Side-chain recognition between a minibinder and an Azospirillum CENP-V/GFA domain

An arginine on a loop was the most distinctive residue of this binding site. In the starting complex it served at once as the partner of an acidic side chain on the binder, a hydrogen-bond partner for the binder's backbone, and a close neighbour of another positive charge. It belonged to the target, a CENP-V/GFA domain-containing protein from Azospirillum, whose sequence here may represent a single domain.

Target sequence: MSDGGVLVGGVLAGGCLCGALGYTVTERPMGVVNCHCGQCRRFHGHFGAYITVPRTAVAVSDAEGTLSWYRSSAKAQRGFCARCGSSLFWNGDGSNLFDVAAGSLDQPTGLATLRHIHVADKADYYTIDDGLERFPQGAPEPP

The binder was a helical miniprotein of 68 residues that began as: GEEEDREYLEEFLRFMAYEDPEYSMLIGPGEVKSFVKNLSGEDLQEFIDMIKNGEDILELLWRKKAAQ

Structure prediction before any mutation:
């Protein structure tokens, strides 16, 4: 991603593995949050690493109609490319915010991981050793 | 008063981050005190009014954090 033609803030871009789905992000996210819940594990194959921005900041390009949505809960859907299987989006019904899988962003992003959530559901085959804040569900109980 | 409102918003944000992952995506507990301290009185009142009305504050939270 380059800010050569942008006067204020950076524009990020990304897409799926096969290139059929692309998107741009016009407002810079604060960073990446890692979600270790069971749904994220199954959908992403490990954990979900997300950026969050206003819905209006994301423009999706899908001329071939490959974006598909799976209703993962009563109030949320997960977006993926039906051609290559890339897991790209999470969206809550009626939310003004939109979540994008950070691994689908073009490099370099200039972003860093901020924290981990849902660590109570973390898979057993890895450890978290980066010293970042961790939350069992959303946020941990205060001490 | 304004100090009471700041304390209320701090407690609300910590509680909601615990209960709702969408809040945890936006703000960690180590950021809450500083974030609320740095809000203008006008922004603080906007948060308080929206919470009292049962309105979703997530986009407002995103924008005010991004501005700091």
């Amino acid at each position: 991603m380059s800010d050569g033609g942008v006067l204020v803030g950076g524009v990020l871009a990304g897409g799926c593995l096969c290139g059929a789905l692309g998107y741009t992000v016009t407002e810079r996210p604060m960073g990446v949050v890692n979600c270790h819940c069971g749904q994220c594990r199954r959908f992403h194959g490990h954990f979900g690493a997300y950026i969050t921005v206003p819905r209006t900041a994301v423009a999706v390009s899908d001329a071939e109609g490959t974006l598909s949505w799976y209703r993962s809960s009563a109030k949320a859907q997960r977006g993926f490319c039906a051609r290559c299987g890339s897991s790209l989006f999470w969206n809550g019904d009626g939310s003004n915010l939109f979540d994008v899988a950070a691994g689908s962003l073009d490099q370099p992003t200039g972003l860093a991981t901020l924290r981990h959530i849902h660590v109570a559901d973390k898979a057993d085959y890895y450890t978290i050793d980066d010293g970042l804040e961790r939350f069992p569900q959303g946020a941990p109980e205060p001490p | 008063g304004e100090e009471e409102d700041r304390e209320y918003l701090e407690e609300f944000l910590r509680f909601m981050a615990y209960e709702d992952p969408e809040y945890s995506m936006l703000i960690g507990p180590g950021e809450v005190k500083s974030f609320v301290k740095n809000l203008s009185g006008e922004d603080l009142q906007e948060f308080i009014d929206m919470i009292k009305n049962g309105e979703d504050i997530l986009e407002l939270l995103w924008r005010k954090k991004a501005a700091q």

All structures and binding effects described here were computed, and none was measured in an experiment.

In the starting model, the binder's second helix laid Met25 against target Val33, Tyr50 and Ile117, and Leu26 against target Thr52 and Leu97. Its third helix supplied Glu31, which paired with the arginine, target Arg115. From its fifth helix, Trp62 reached target Met30, Thr52, Val53, Pro54 and Leu97. Each variant was made from the best design up to that point, called the baseline, and compared with it.

The first variant changed binder Arg14 to Lys, and predicted binding stayed about the same. Neither side chain kept a steady contact with the target from this position in the first helix, and the positive charge was conserved. The edit was not retained.

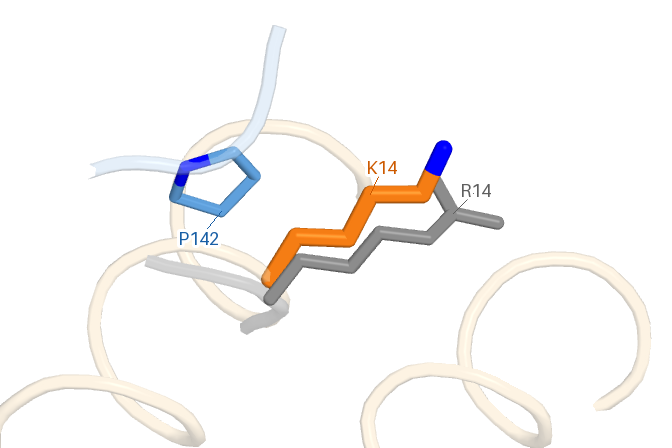
Binder Arg14 to Lys is shown with target Pro142, with the old side chain in gray, the new one in orange and the target in blue. These views use one predicted model apiece and draw its polar contacts as dashes; the text follows the consensus of the predictions, so the two can differ.

Changing binder Tyr18 to Asn also left the modelled interface much as it was. The tyrosine, in the first helix, only grazed target Gln137 and Ala139, and the asparagine grazed Gln137. With the ring so lightly engaged, there was probably little to lose.

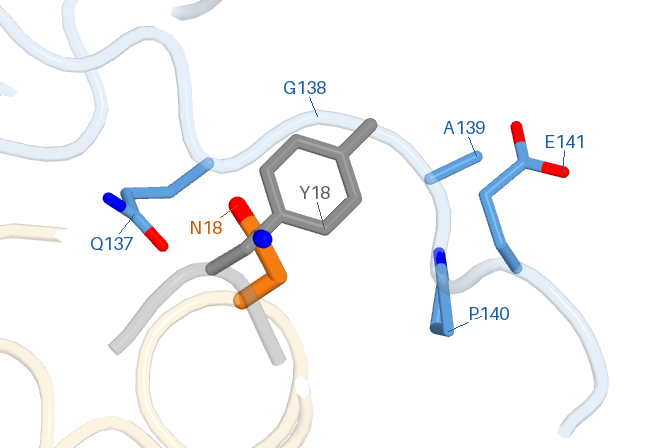
Binder Tyr18 to Asn is shown beside the target segment from Gln137 to Glu141.

When binder Tyr18 to Met was combined with Trp62 to Phe, predicted binding was far weaker. The binder could no longer be placed reliably on the target. Besides its broad packing, Trp62 had formed a hydrogen bond to the backbone of target Thr52, and phenylalanine has a smaller ring with no NH to donate. That loss was a plausible cause, although the paired edits could not be separated.

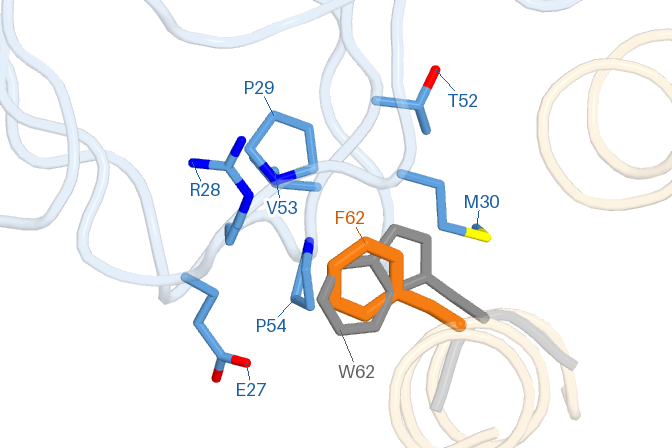
Binder Trp62 to Phe is shown among target Glu27, Met30, Thr52, Val53 and Pro54.

Binder Gly28 to Lys was predicted to impair binding. The glycine lay in the loop between the second and third helices, just brushing target Arg115, Glu133 and Phe135. The variant had no dependable bound arrangement to inspect, but a side chain here may have crowded the loop or restricted a backbone shape that glycine adopts easily.

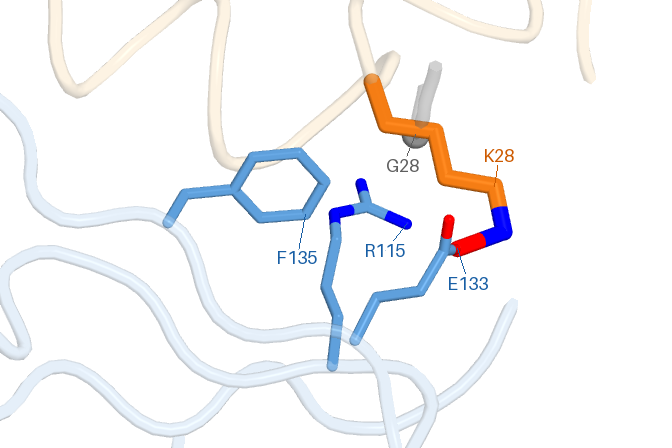
Binder Gly28 to Lys is shown with target Arg115, Glu133 and Phe135.

With binder Leu26 changed to Tyr, the modelled interface deteriorated sharply. Leucine had rested on Thr52 and Leu97 in the target's strands, whereas with tyrosine the binder's placement became uncertain. A longer, rigid ring ending in a hydroxyl probably did not fit a space suited to a compact aliphatic group.

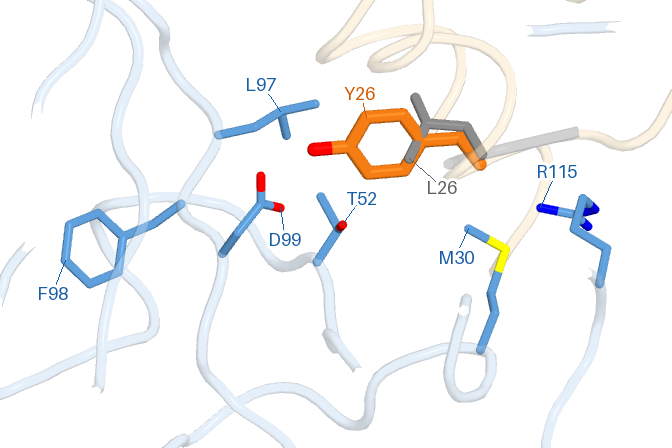
Binder Leu26 to Tyr, overlaid on the baseline pose, is shown with target Met30, Thr52, Leu97, Asp99 and Arg115.

Binder Leu58 to Ile made little difference to predicted binding. Both isomers lay against target Leu97 from the fifth helix, so this hydrophobic contact seemed indifferent to where the side chain branched. The starting design remained the baseline.

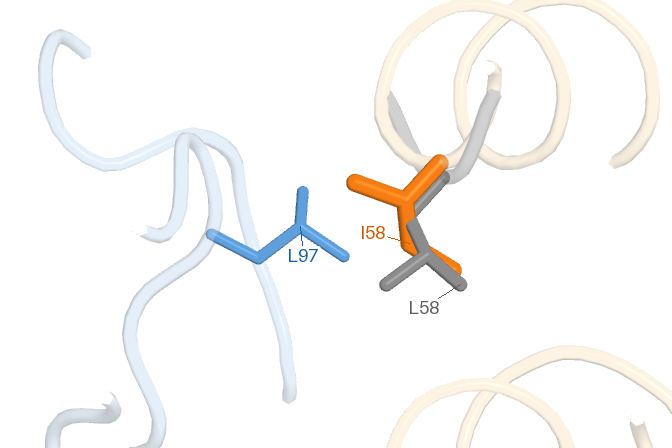
Binder Leu58 to Ile is shown next to target Leu97.

Predicted binding was likewise about level after binder Gly30 was changed to Met. In the third helix, the glycine backbone had been hydrogen-bonded to target Glu133, and methionine leaned against that residue instead. One modest interaction may have offset the loss of the other, and the edit was set aside.

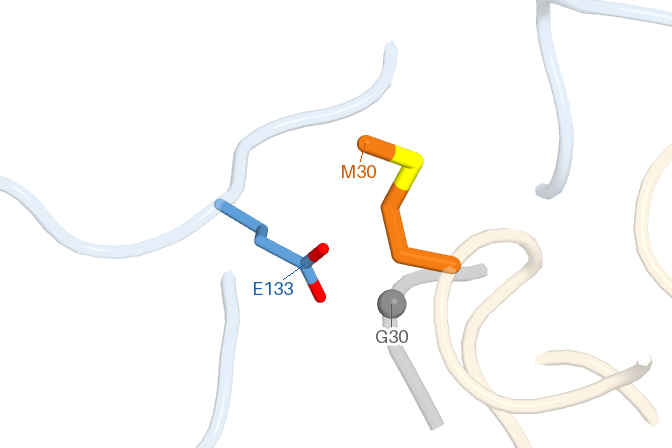
Binder Gly30 to Met is shown next to target Glu133.

Binder Ala17 to Val was predicted to improve binding. Alanine had made no lasting contact, but valine reached target Phe135, and the neighbouring binder Tyr18 now settled against the same ring. The added methyl groups apparently let the first helix cover an aromatic surface, a good match for a nonpolar side chain. This variant became the baseline.

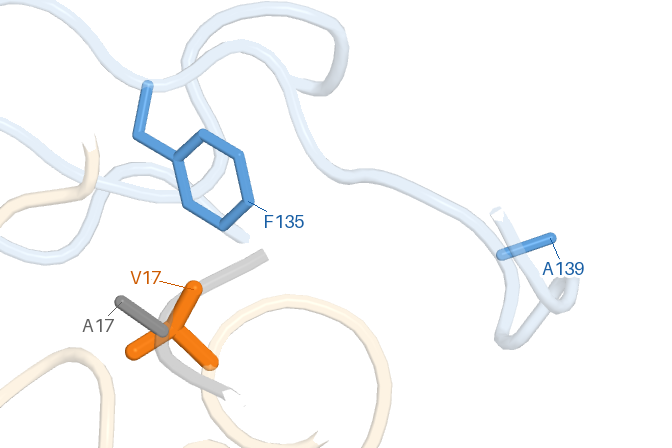
Binder Ala17 to Val is shown with target Phe135 and Ala139.

The next variant paired binder Gly30 to Ser with Ala66 to Lys, and the modelled interface improved. Serine preserved the backbone hydrogen bond to target Glu133 and added a bond from its hydroxyl. Lysine, in the fifth helix, lay against target Met30 as alanine had, and also reached the backbone of target Arg28 with a hydrogen bond. Elsewhere, binder Glu31 was no longer close to the like charge of target Glu133, nor binder Lys65 to that of target Arg115. Either edit could have supplied the gain, and both entered the baseline.

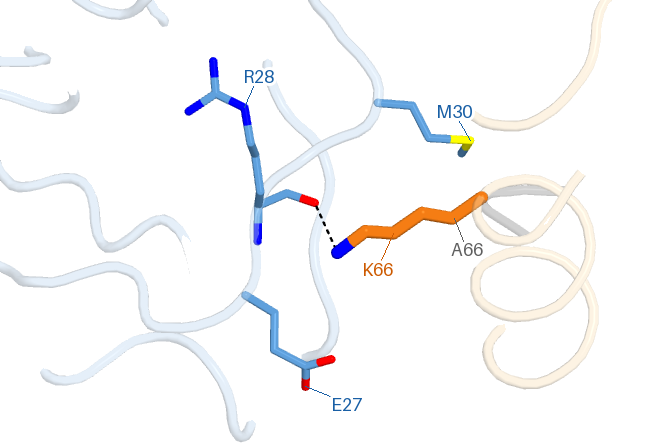
Binder Ala66 to Lys is shown with target Glu27, Arg28 and Met30.

Predicted binding was weaker when binder Lys66 was then changed to Leu. Leucine still touched target Met30, but it had no amino group to offer the backbone of target Arg28. This suggested that the polar tip of lysine contributed something that hydrocarbon packing alone could not, and Lys66 stayed.

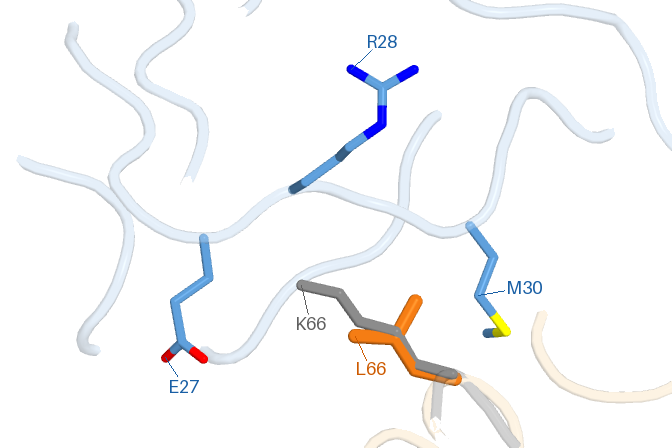
Binder Lys66 to Leu is shown with target Glu27, Arg28 and Met30.

On changing binder Gly28 to Phe, the modelled interface deteriorated. The ring made far more contact than glycine had, spreading over target Arg115, Ile117, Glu133, Arg134 and Phe135. However, the backbones of binder Ser24 and Leu26 lost their hydrogen bonds to target Arg115, that of binder Ser30 lost its bond to target Glu133, and the like-charge approaches at binder Glu31 and Lys65 returned. Taken with the earlier lysine, this implied that bulk at position 28 disturbed the close fit of the surrounding backbone, at a cost that new packing did not repay.

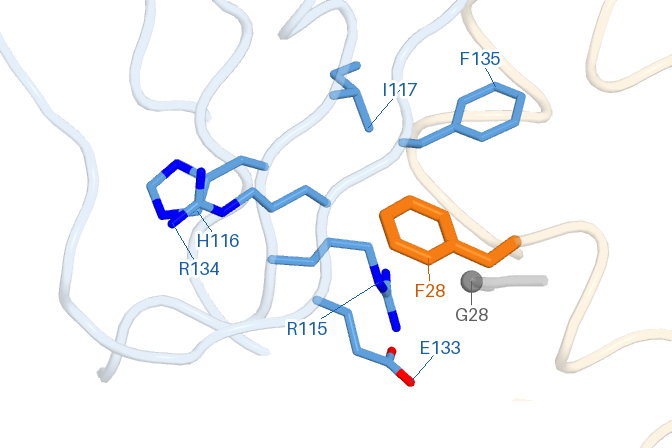
Binder Gly28 to Phe is shown among target Arg115, Ile117, Glu133, Arg134 and Phe135.

Binder Trp62 to Ile was predicted to impair binding severely. Isoleucine retained contact with target Val53, Pro54 and Leu97, but gave up Glu27, Met30 and Thr52, including the hydrogen bond to the Thr52 backbone. Because this edit came alone, it showed that hydrophobic character was not enough in the model. The breadth of the indole and its NH donor probably both mattered.

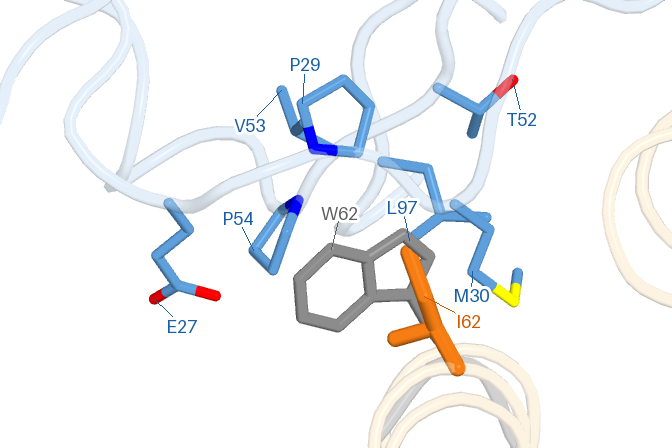
Binder Trp62 to Ile is shown among target Glu27, Met30, Thr52, Val53, Pro54 and Leu97.

After binder Pro29 was changed to Glu, predicted binding was stronger. Both residues rested on target Phe135, but glutamate also made a backbone hydrogen bond to target Glu133, which proline, lacking an amide hydrogen, cannot donate. The gain came even though the new carboxylate lay near that of Glu133.

Contacts also shifted farther away. The backbone of binder Val17 bonded to target Gln137, binder Tyr18 met target Pro136, and binder Pro21 met target His118. In exchange, binder Glu22 left target Trp90 and Ser95, and binder Met25 left target Tyr50. The benefit may therefore have come from the freed backbone and a closer seating on the target's loops, more than from the acid itself. Glu29 was carried into the baseline.

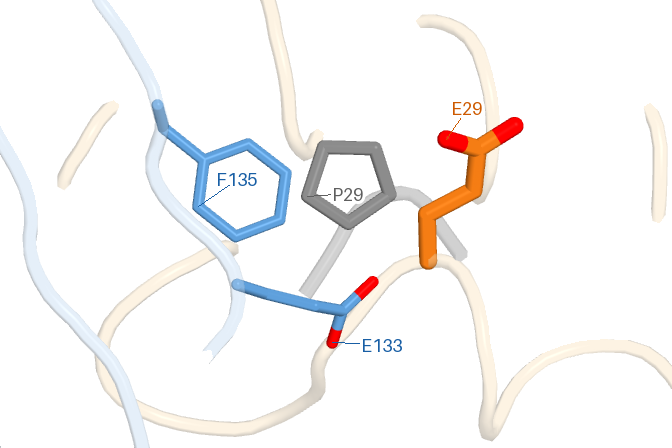
Binder Pro29 to Glu is shown with target Glu133 and Phe135.

Binder Ser30 to Gln left predicted binding essentially unchanged. Glutamine kept the backbone hydrogen bond to target Glu133 and replaced the hydroxyl's bond with packing against that residue. As with methionine earlier, the identity of this side chain seemed to matter little. Serine was retained.

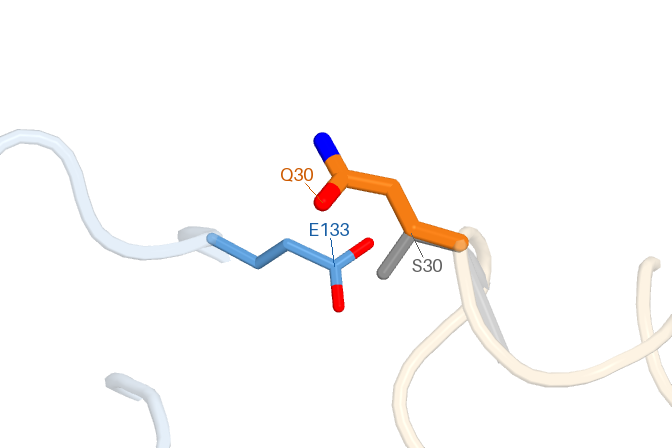
Binder Ser30 to Gln is shown next to target Glu133.

A variant carrying binder Met25 to Ile and Leu26 to Tyr had much weaker predicted binding. No trustworthy docked arrangement emerged. In the baseline, Met25 lay against target Val33 and Ile117 with its backbone bonded to target Arg115, while Leu26 covered target Thr52 and Leu97. Tyrosine at 26 had already been very damaging alone, so the result could not reveal whether isoleucine was tolerable at 25.

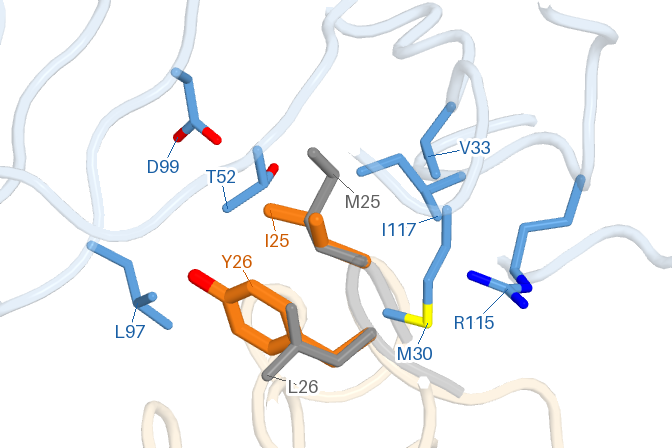
Binder Met25 to Ile and Leu26 to Tyr are shown with target Val33, Thr52, Leu97, Arg115 and Ile117.

Binder Glu29 to Pro, made together with Lys65 to Arg, caused the modelled interface to deteriorate greatly. Proline kept its contact with target Phe135 but lost the backbone bond to target Glu133, and the earlier shift largely reversed, with binder Tyr18 leaving target Pro136 and binder Pro21 leaving target His118 and Gln137. Arginine at 65 touched target Met30 as lysine had, but brought its charge close to target Arg115. The loss was larger than the earlier gain from removing proline, so repulsion may have added to it, although the arginine was never tested alone.

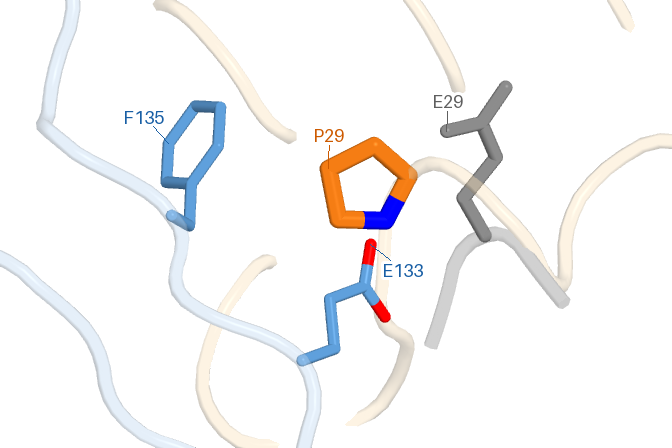
Binder Glu29 to Pro is shown with target Glu133 and Phe135.

Changing binder Tyr18 to Arg had no clear effect on predicted binding. The tyrosine's packing against target Phe135 and Pro136 gave way to a hydrogen bond from the arginine's backbone to target Gln137. Even when engaged, the aromatic ring thus appeared replaceable. The baseline kept its tyrosine.

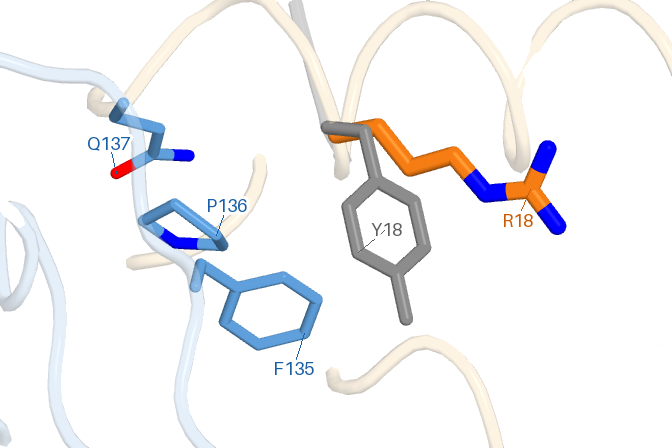
Binder Tyr18 to Arg is shown with target Phe135, Pro136 and Gln137.

With binder Glu59 changed to Ser, the modelled interface was about as good as before. Glutamate, in the fifth helix, had hydrogen-bonded to target Asn96 and lain against Asn96 and Leu97, which serine scarcely reached. These contacts were apparently worth little, perhaps because water could satisfy the same polar groups.

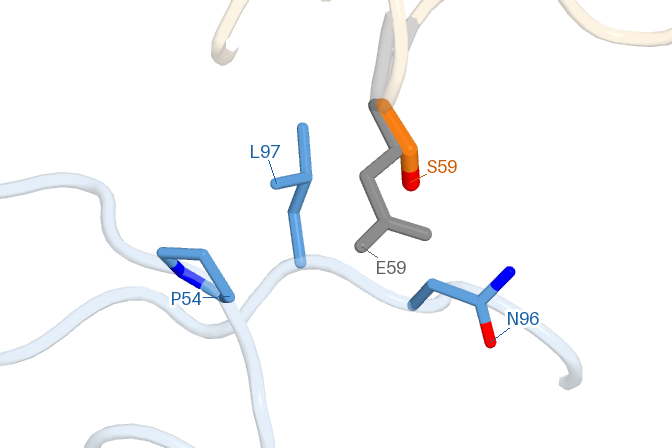
Binder Glu59 to Ser is shown with target Pro54, Asn96 and Leu97.

Binder Glu59 to Pro was predicted neither to improve nor to impair binding appreciably. Proline touched target Asn96 without a hydrogen bond, again suggesting that the bond was dispensable. Proline often disrupts helices, and the contacts did not explain why it was tolerated here. Glu59 remained in place.

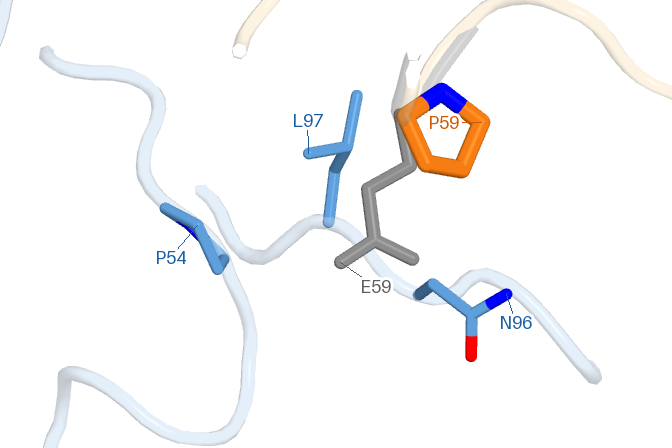
Binder Glu59 to Pro is shown with target Pro54, Asn96 and Leu97.

The best design overall carried Ala17 to Val, Pro29 to Glu, Gly30 to Ser and Ala66 to Lys. Its predicted binding was far stronger than that of the starting design, and its interface was modelled with confidence.

Final sequence: GEEEDREYLEEFLRFMVYEDPEYSMLIGESEVKSFVKNLSGEDLQEFIDMIKNGEDILELLWRKKKAQ

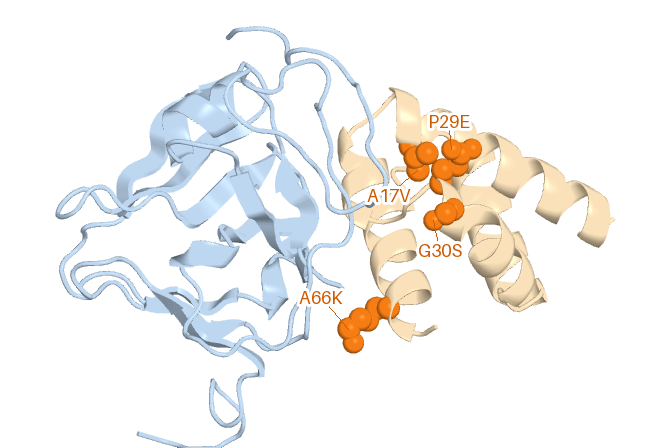
The whole final complex is shown with the target in pale blue, the binder in pale orange and the side chains that differ from the start as orange spheres.

For this target, the predictions favored a tryptophan at binder position 62, spanning target Met30, Thr52 to Pro54 and Leu97 and bonding to the Thr52 backbone. They favored a compact leucine at 26 over tyrosine, next to a methionine at 25 whose own contribution was not isolated. Along the target's loops, they favored a small branched hydrophobe at 17 against target Phe135, a residue at 29 with a backbone NH available to target Glu133, and glycine at 28, with binder Glu31 paired to target Arg115. Lysine was preferred to leucine at 66, near target Arg28, although its hydrogen bond was not present in every model.

Binder positions 14, 18, 30, 58 and 59 accepted the single replacements tried with little predicted effect. The changes to avoid, on these predictions, were a smaller side chain at 62, tyrosine at 26, bulk at 28, proline at 29 and, less certainly, an arginine at 65 that brings positive charge close to target Arg115.